Scientist: The target is a Betaproteobacteria protein containing a transposase Tn5 dimerisation domain: MQLDSYAKLERAIALYLVVAWRIGHLMRLGRTHPELDAGIAFAPDEIRVAYALHGKRPPSKPKVNQVLRLIAMLGGFIGRKGDGESGVKSIWLGLQKIRTVIQALPLIEAGNAGGVV
The starting minibinder is: MNIAEFMDELPESGKLKKMSPDELAAELQKFFGDDITVTATKTRYPDYGVIVFTVTFTLKDGTKETINMVVEDDNN

Predicted complex (target, then binder):
């Protein structure tokens, strides 16, 4: 019982650290290859949801810097100077919002397909 | 777990671009118990000058989490 709880916590911490590591590489990539095709660095659903949460459709060739900016804005980065504490924190929060939407979409679609008409 | 130890053992971009996917998966596996299996694939995109590692974390119940780790390719 308690061993399972500690293992789940340790696993969650390790996964969060791996995500932080990804974000560090993404931020470097945004500086070194800002116009790289975003599909190289982001899954299609991540791109689509990042744009949808800003009320937009993705352009035909979205770029890494464009998607990173959308993600950071979801985390409160650019809209206010006081929110510019860390690029990593803003991108982290933005990615969490996108992931939540991605996880919810199949559940919403399954509910609609389940005959709530 | 040792957060500082974990961060110290994360590969830098220079090392990461030279690693095989099995080497990267083995390095990450050190930080997970039997609950999570780490696997990876490596793809070169010479037209873009980057290398992508696709890293998959598979839980005991079969649930998967996947991330892309993108690094510069020096051969550009």
């Amino acid at each position: 019982m308690q061993l399972d709880s500690y293992a789940k916590l340790e696993r969650a911490i390790a996964l969060y650290l791996v995500v932080a590591w990804r974000i560090g590489h993404l931020m470097r990539l945004g500086r070194t290859h800002p116009e790289l095709d975003a599909g190289i660095a982001f899954a299609p659903d991540e791109i689509r949801v990042a744009y949808a949460l800003h009320g937009k459709r993705p352009p035909s060739k979205p770029k890494v810097n464009q998607v990173l900016r959308l993600i950071a804005m979801l985390g409160g980065f650019i809209g206010r100077k006081g929110d510019g504490e860390s690029g990593v924190k803003s991108i982290w929060l933005g990615l969490q919002k996108i992931r939540t939407v991605i996880q919810a979409l199949p559940l919403i679609e399954a509910g609609n397909a389940g005959g709530v008409v | 777990m040792n957060i500082a130890e974990f961060m110290d053992e994360l590969p830098e971009s220079g090392k990461l671009k030279k690693m095989s996917p099995d080497e990267l998966a083995a390095e990450l596996q050190k930080f997970f118990g039997d609950d999570i299996t780490v696997t990876a694939t490596k793809t070169r995109y010479p037209d873009y000058g980057v290398i992508v590692f696709t890293v998959t974390f598979t839980l005991k119940d079969g649930t998967k989490e996947t991330i892309n780790m993108v690094v510069e390719d020096d051969n550009n």

Colleague: All structures and binding changes here come from computer predictions, not measurements.

Scientist: The first round is S20T, at a binder loop serine with no steady target contact. True or false: predicted binding weakens.

Colleague: False; it is roughly equal. Threonine makes no lasting contact either, so the starting design remains the incumbent, our best so far.

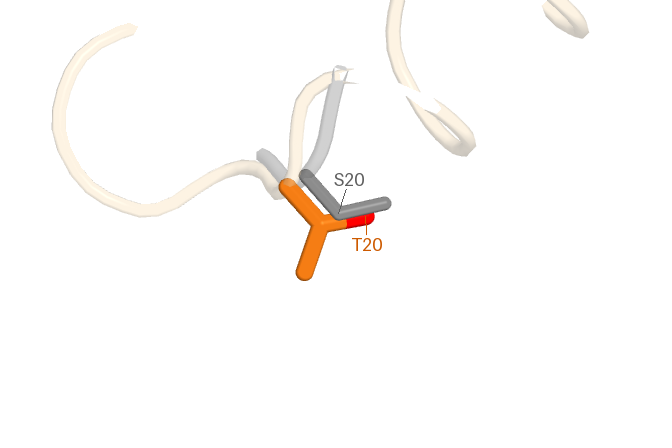
S20T, with the old side chain gray and the new one orange; target residues, blue in other close-ups, are too distant to draw. Dashes in these pictures mark polar contacts in a single prediction; only those that persist from model to model count as bonds in the text.

Scientist: In the binder, Phe6 of the first helix touches target Leu17, and loop residue Tyr48 touches target Leu36 and Ile40. What is the impact of F6L/Y48E?

Colleague: Predicted binding is unaffected. Both replacements keep those partners, suggesting neither ring is essential.

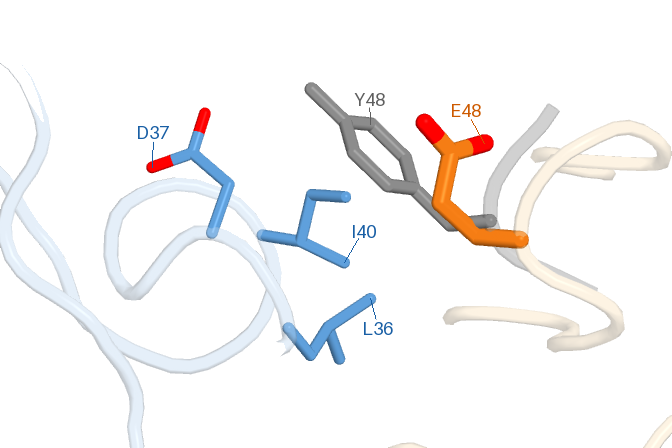
Y48E with target Leu36, Asp37 and Ile40.

Scientist: Does F6L alone, at that same contact with target Leu17, hold on more tightly?

Colleague: Seemingly not; the modelled grip stays similar. Leucine touches target Ala14 and Leu17, while binder Met1 leaves target Glu10. A smaller hydrophobic side chain apparently suffices.

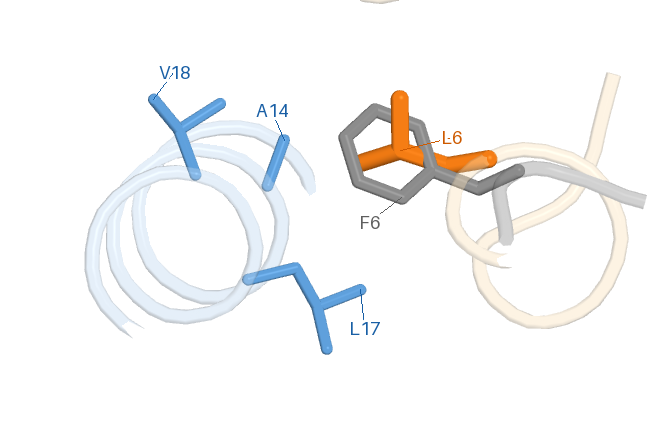
F6L with target Ala14, Leu17 and Val18.

Scientist: Binder Ser13, in the first helix, hydrogen-bonds to target His25; binder Glu65, on the third strand, forms a salt bridge with target Arg99. Explain what S13V/E65Y does.

Colleague: It leaves predicted binding unchanged. Valine rests against target His25 and Arg28, while tyrosine touches target Leu15 and hydrogen-bonds to Arg99. New packing may offset the lost polar interactions.

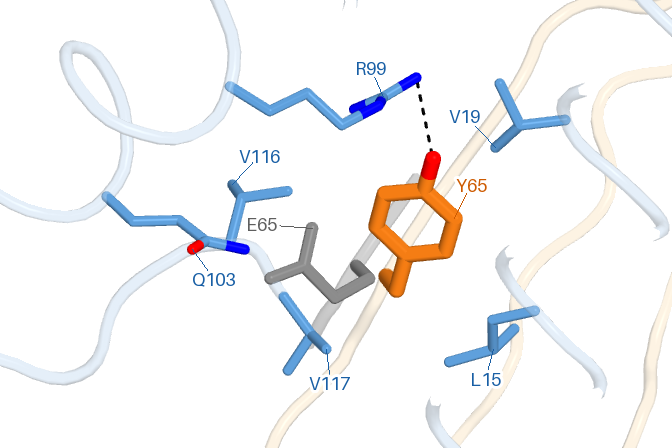
E65Y with target residues including Leu15 and Arg99.

Scientist: Binder Ile3, in the first helix, lies against target Leu17. Is I3T an improvement?

Colleague: No, it's predicted to be on par. Threonine, also branched and bearing a methyl group, preserves that contact.

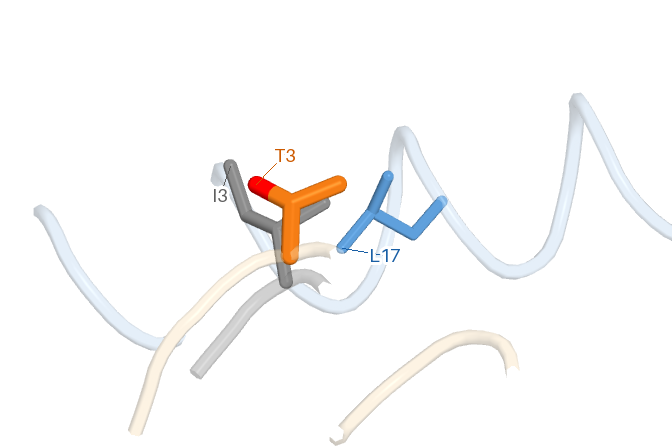
I3T with target Leu17.

Scientist: On the binder's first strand, Ile36 only grazes target Arg11 and Leu15. How does I36V compare with the incumbent?

Colleague: Its computed affinity matches closely. Valine settles against target Arg11, and losing a methylene at such a light contact probably matters little.

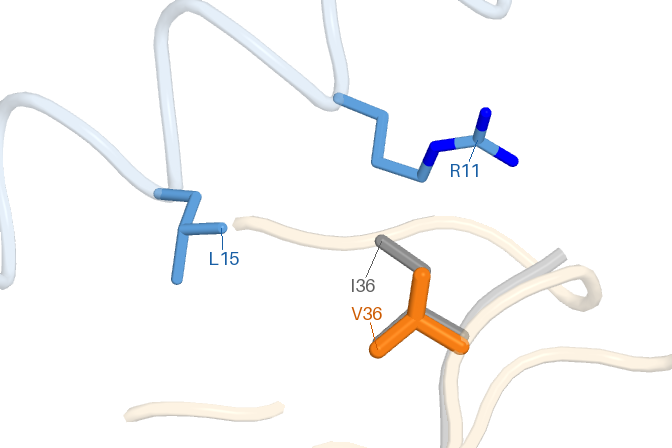
I36V with target Arg11 and Leu15.

Scientist: On the binder's third strand, Glu72 salt-bridges target Arg28, hydrogen-bonds to Thr32 and touches His33. True or false: E72G binds less tightly.

Colleague: False; predicted binding is about equal. Glycine merely brushes target His33, so those polar bonds appear dispensable.

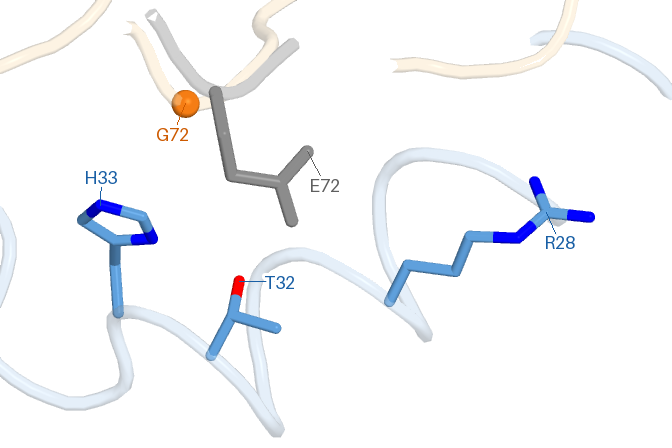
E72G with target Arg28, Thr32 and His33.

Scientist: And what is the impact of replacing that bridging glutamate through E72S?

Colleague: Modelled binding is again unaffected. Serine hardly reaches target Thr32 and His33, though the backbone of binder Gly49 gains a hydrogen bond to His33. This too suggests the bridge contributes little.

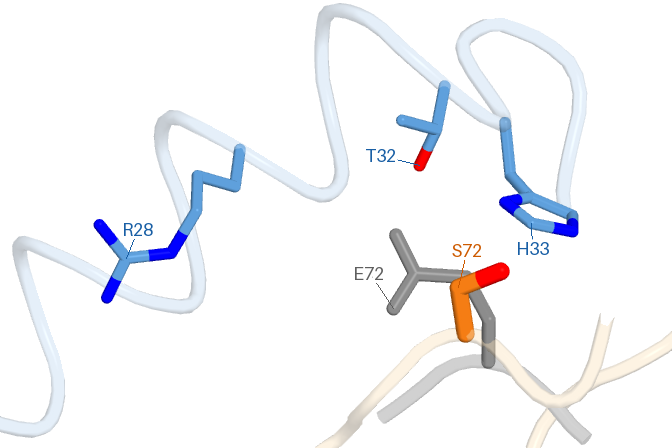
E72S with target Arg28, Thr32 and His33.

Scientist: Binder Leu10, in the first helix, leans on target Trp21. Does L10F hold on more tightly?

Colleague: Seemingly not; the predicted grip is similar. Phenylalanine finds no steady partner, but binder Met7 now meets target Trp21, perhaps compensating.

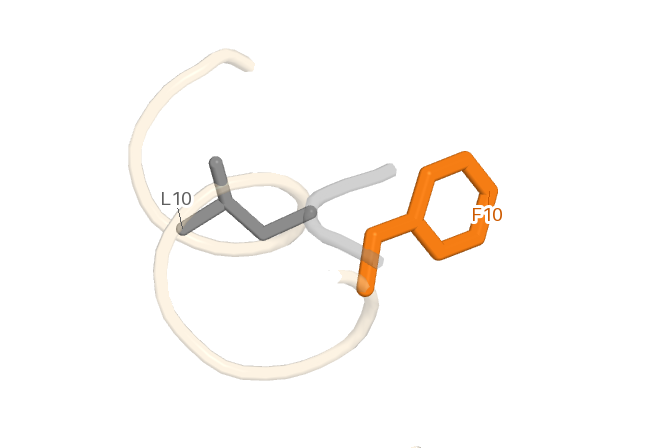
L10F, with the old binder overlaid on the new pose and no target residue near enough to draw.

Scientist: Explain what L10I does at that same contact with target Trp21.

Colleague: Computed binding is unchanged, although the pose shifts. Isoleucine keeps the contact, and binder Phe6 and Met7 join it. The tryptophan seems to accept several hydrophobic arrangements. The starting design is still the incumbent.

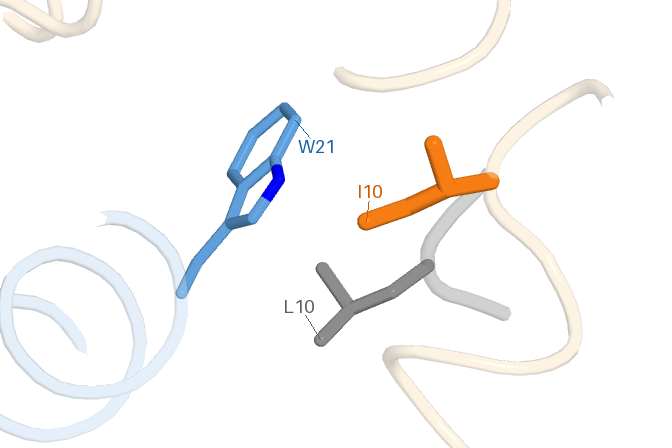
L10I with target Trp21.

Scientist: Next door, binder Pro11 touches target Trp21 and hydrogen-bonds to it through the backbone. Is P11E an improvement?

Colleague: Yes, a large predicted improvement, and it becomes the incumbent. Glutamate hydrogen-bonds to target His25 and forms a salt bridge with Arg28. The pose shifts: binder Ile3 gains target Ala14 and Val18, while binder Phe6 and Leu10 lose their contacts. The carboxylate probably suits this basic patch, and removing proline may also let the helix settle differently.

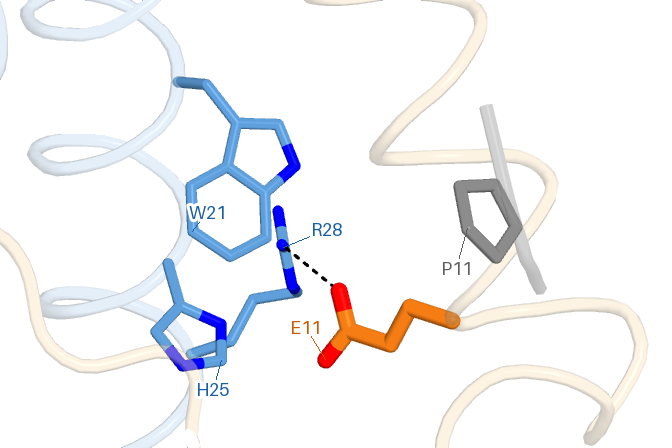
P11E with target Trp21, His25 and Arg28, the old binder overlaid on the new pose.

Scientist: On the binder's third strand, Ile67 now covers target Val18, Trp21 and Arg22, and Asn68 hydrogen-bonds to the backbone of target Ile40. How does I67S/N68F compare?

Colleague: Its predicted affinity falls short of the incumbent's. Serine scarcely reaches isoleucine's partners. Phenylalanine spreads over target Arg22 and Ile40 through Ala43, but its side chain cannot make the hydrogen bond. Either loss could be responsible.

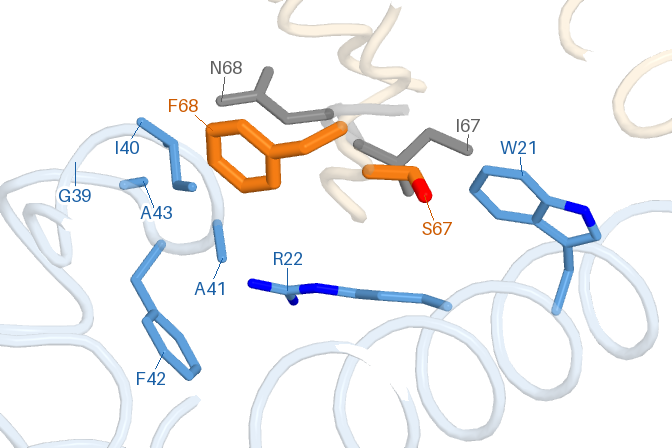
I67S/N68F with target residues including Trp21, Arg22 and Ile40.

Scientist: Binder Tyr48 now touches target Leu36, Asp37 and Ile40. True or false: Y48R binds less tightly.

Colleague: False; modelled binding is roughly equal. Arginine keeps the hydrophobic contacts and salt-bridges target Asp37. Since glutamate was tolerated earlier, charge here seems unimportant.

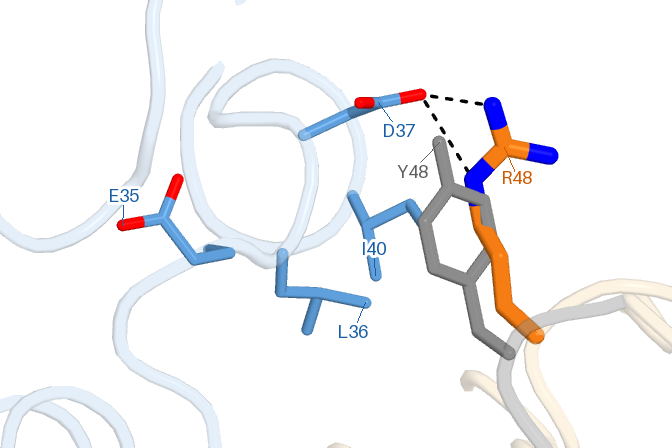
Y48R with target Glu35, Leu36, Asp37 and Ile40.

Scientist: Binder Phe31, in the second helix, skims target Ala14. What is the impact of F31P?

Colleague: Predicted binding is unaffected. Proline just brushes target Arg11, and binder Glu11 loses its hydrogen bond to target His25. Position 31 is probably too peripheral to matter much.

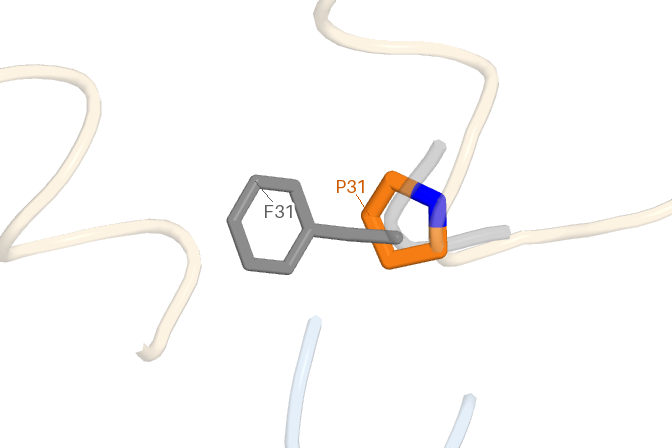
F31P, with no target residue near enough to draw.

Scientist: Binder Val52, on the second strand, grazes target Ile40, and binder Glu65 still bridges to target Arg99. Does V52A/E65K hold on more tightly?

Colleague: Seemingly yes; predicted binding improves, and this becomes the incumbent. Alanine still only grazes target Ile40, lysine sits near the like-charged Arg99, and binder Val50 gains target Leu36. These contacts don't readily explain the gain, and neither substitution is tested alone.

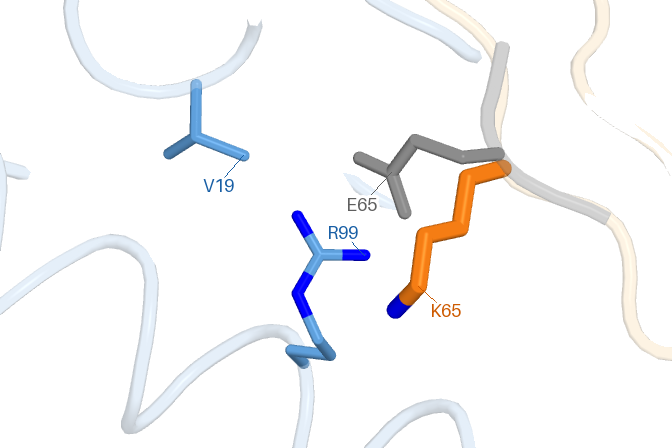
E65K with target Val19 and Arg99.

Scientist: Binder Ile67 still covers target Val18, Trp21 and Arg22. Along the strand, binder Val70 touches target Leu29 and Ile40, and its backbone hydrogen-bonds to His25. Explain what I67D/V70K does.

Colleague: It severely impairs predicted binding. No reliable pose emerges, so new contacts can't be described. Burying charges against these largely hydrophobic surfaces is probably costly, though the blame can't be divided.

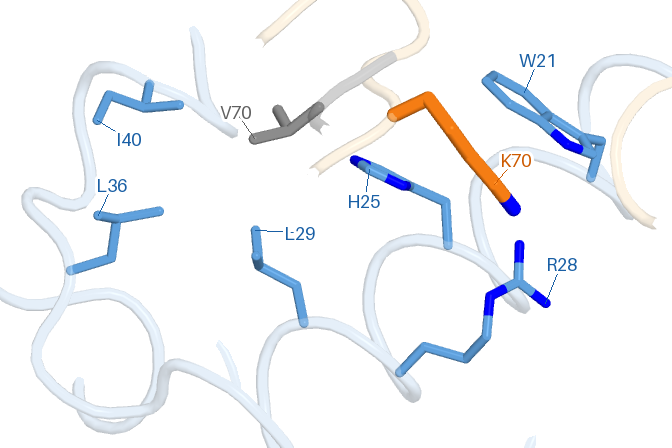
V70K with target residues including His25, Leu29 and Ile40.

Scientist: Binder Glu11 bonds to target His25 and Arg28, and Val50, on the binder's second strand, touches target Leu36 and Ile40. Is E11N/V50F an improvement?

Colleague: No, it's a predicted step backward. The shorter, neutral asparagine makes neither bond, and phenylalanine trades target Ile40 for His33. Losing the carboxylate is a plausible cause, given the P11E result, but the larger ring may contribute.

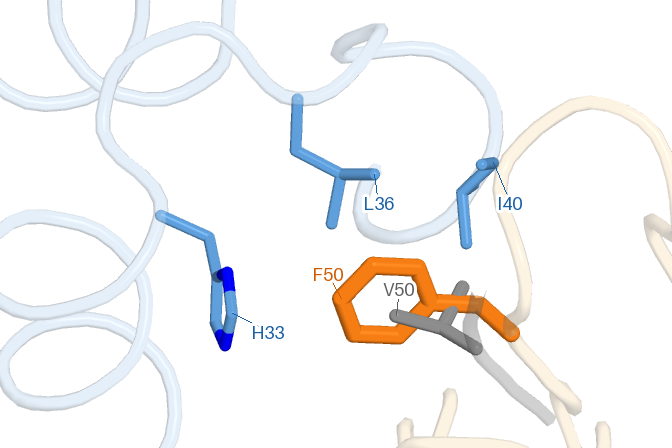
V50F with target His33, Leu36 and Ile40.

Scientist: Returning to binder Ile67, over target Val18, Trp21 and Arg22, how does I67Y compare?

Colleague: It closely matches the incumbent in computed affinity. Tyrosine retains target Val18 and Arg22 but not Trp21. Its ring presumably supplies nonpolar bulk that serine and aspartate lack.

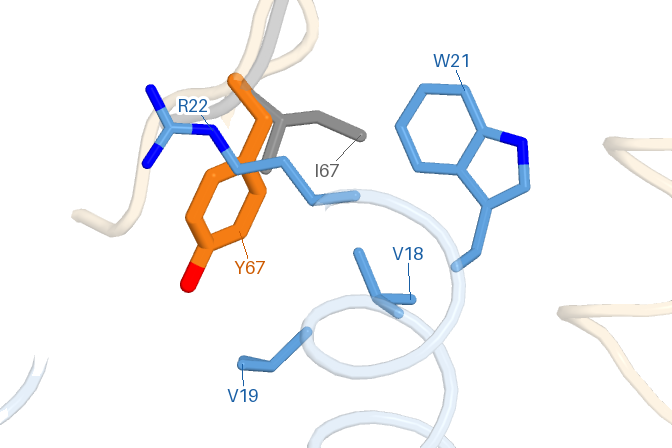
I67Y with target Val18, Val19, Trp21 and Arg22.

Scientist: Binder Phe32, in a loop, nestles against target Arg11, Ala14 and Leu15. True or false: F32K binds less tightly.

Colleague: True; predicted binding is far weaker, and no dependable pose remains. Lysine removes the ring from a hydrophobic patch and would bring positive charge near target Arg11, both likely unfavorable.

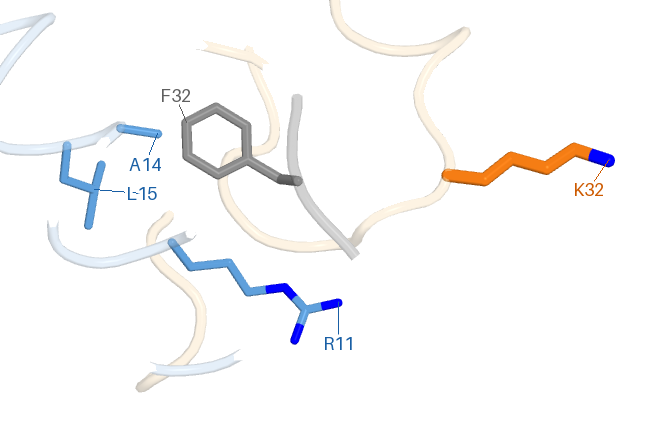
F32K overlaid on the earlier design's pose, with target Arg11, Ala14 and Leu15.

Scientist: Which design is best overall?

Colleague: The one carrying P11E/V52A/E65K, with a confidently modelled interface and far better predicted binding than the start: MNIAEFMDELEESGKLKKMSPDELAAELQKFFGDDITVTATKTRYPDYGVIAFTVTFTLKDGTKKTINMVVEDDNN

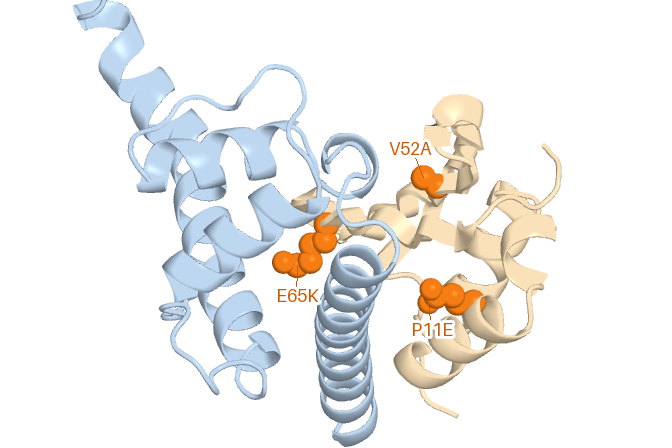
The final complex, with the target pale blue, the binder pale orange and the changed side chains as orange spheres.

Scientist: So what does this target want from a binder?

Colleague: The predictions favor nonpolar cover along the target helix bearing Ala14, Leu15, Val18 and Trp21. That means keeping binder Phe32 and a bulky residue, isoleucine or tyrosine, at 67. Binder Ile3, Met7, Phe57 and Met69 also line this surface.

They also favor glutamate at binder position 11, facing target His25 and Arg28. Around target Ile40, binder Val50, Asn68 and Val70 are worth keeping, although each is changed only in a pair. Ala52 and Lys65 help together, for unclear reasons.

Binder positions 48 and 72 appear tolerant, so a salt bridge is no guarantee of gain. The predictions chiefly argue against lysine at 32, charges at 67 and 70 together, and paired changes that shrink position 67 or neutralize position 11.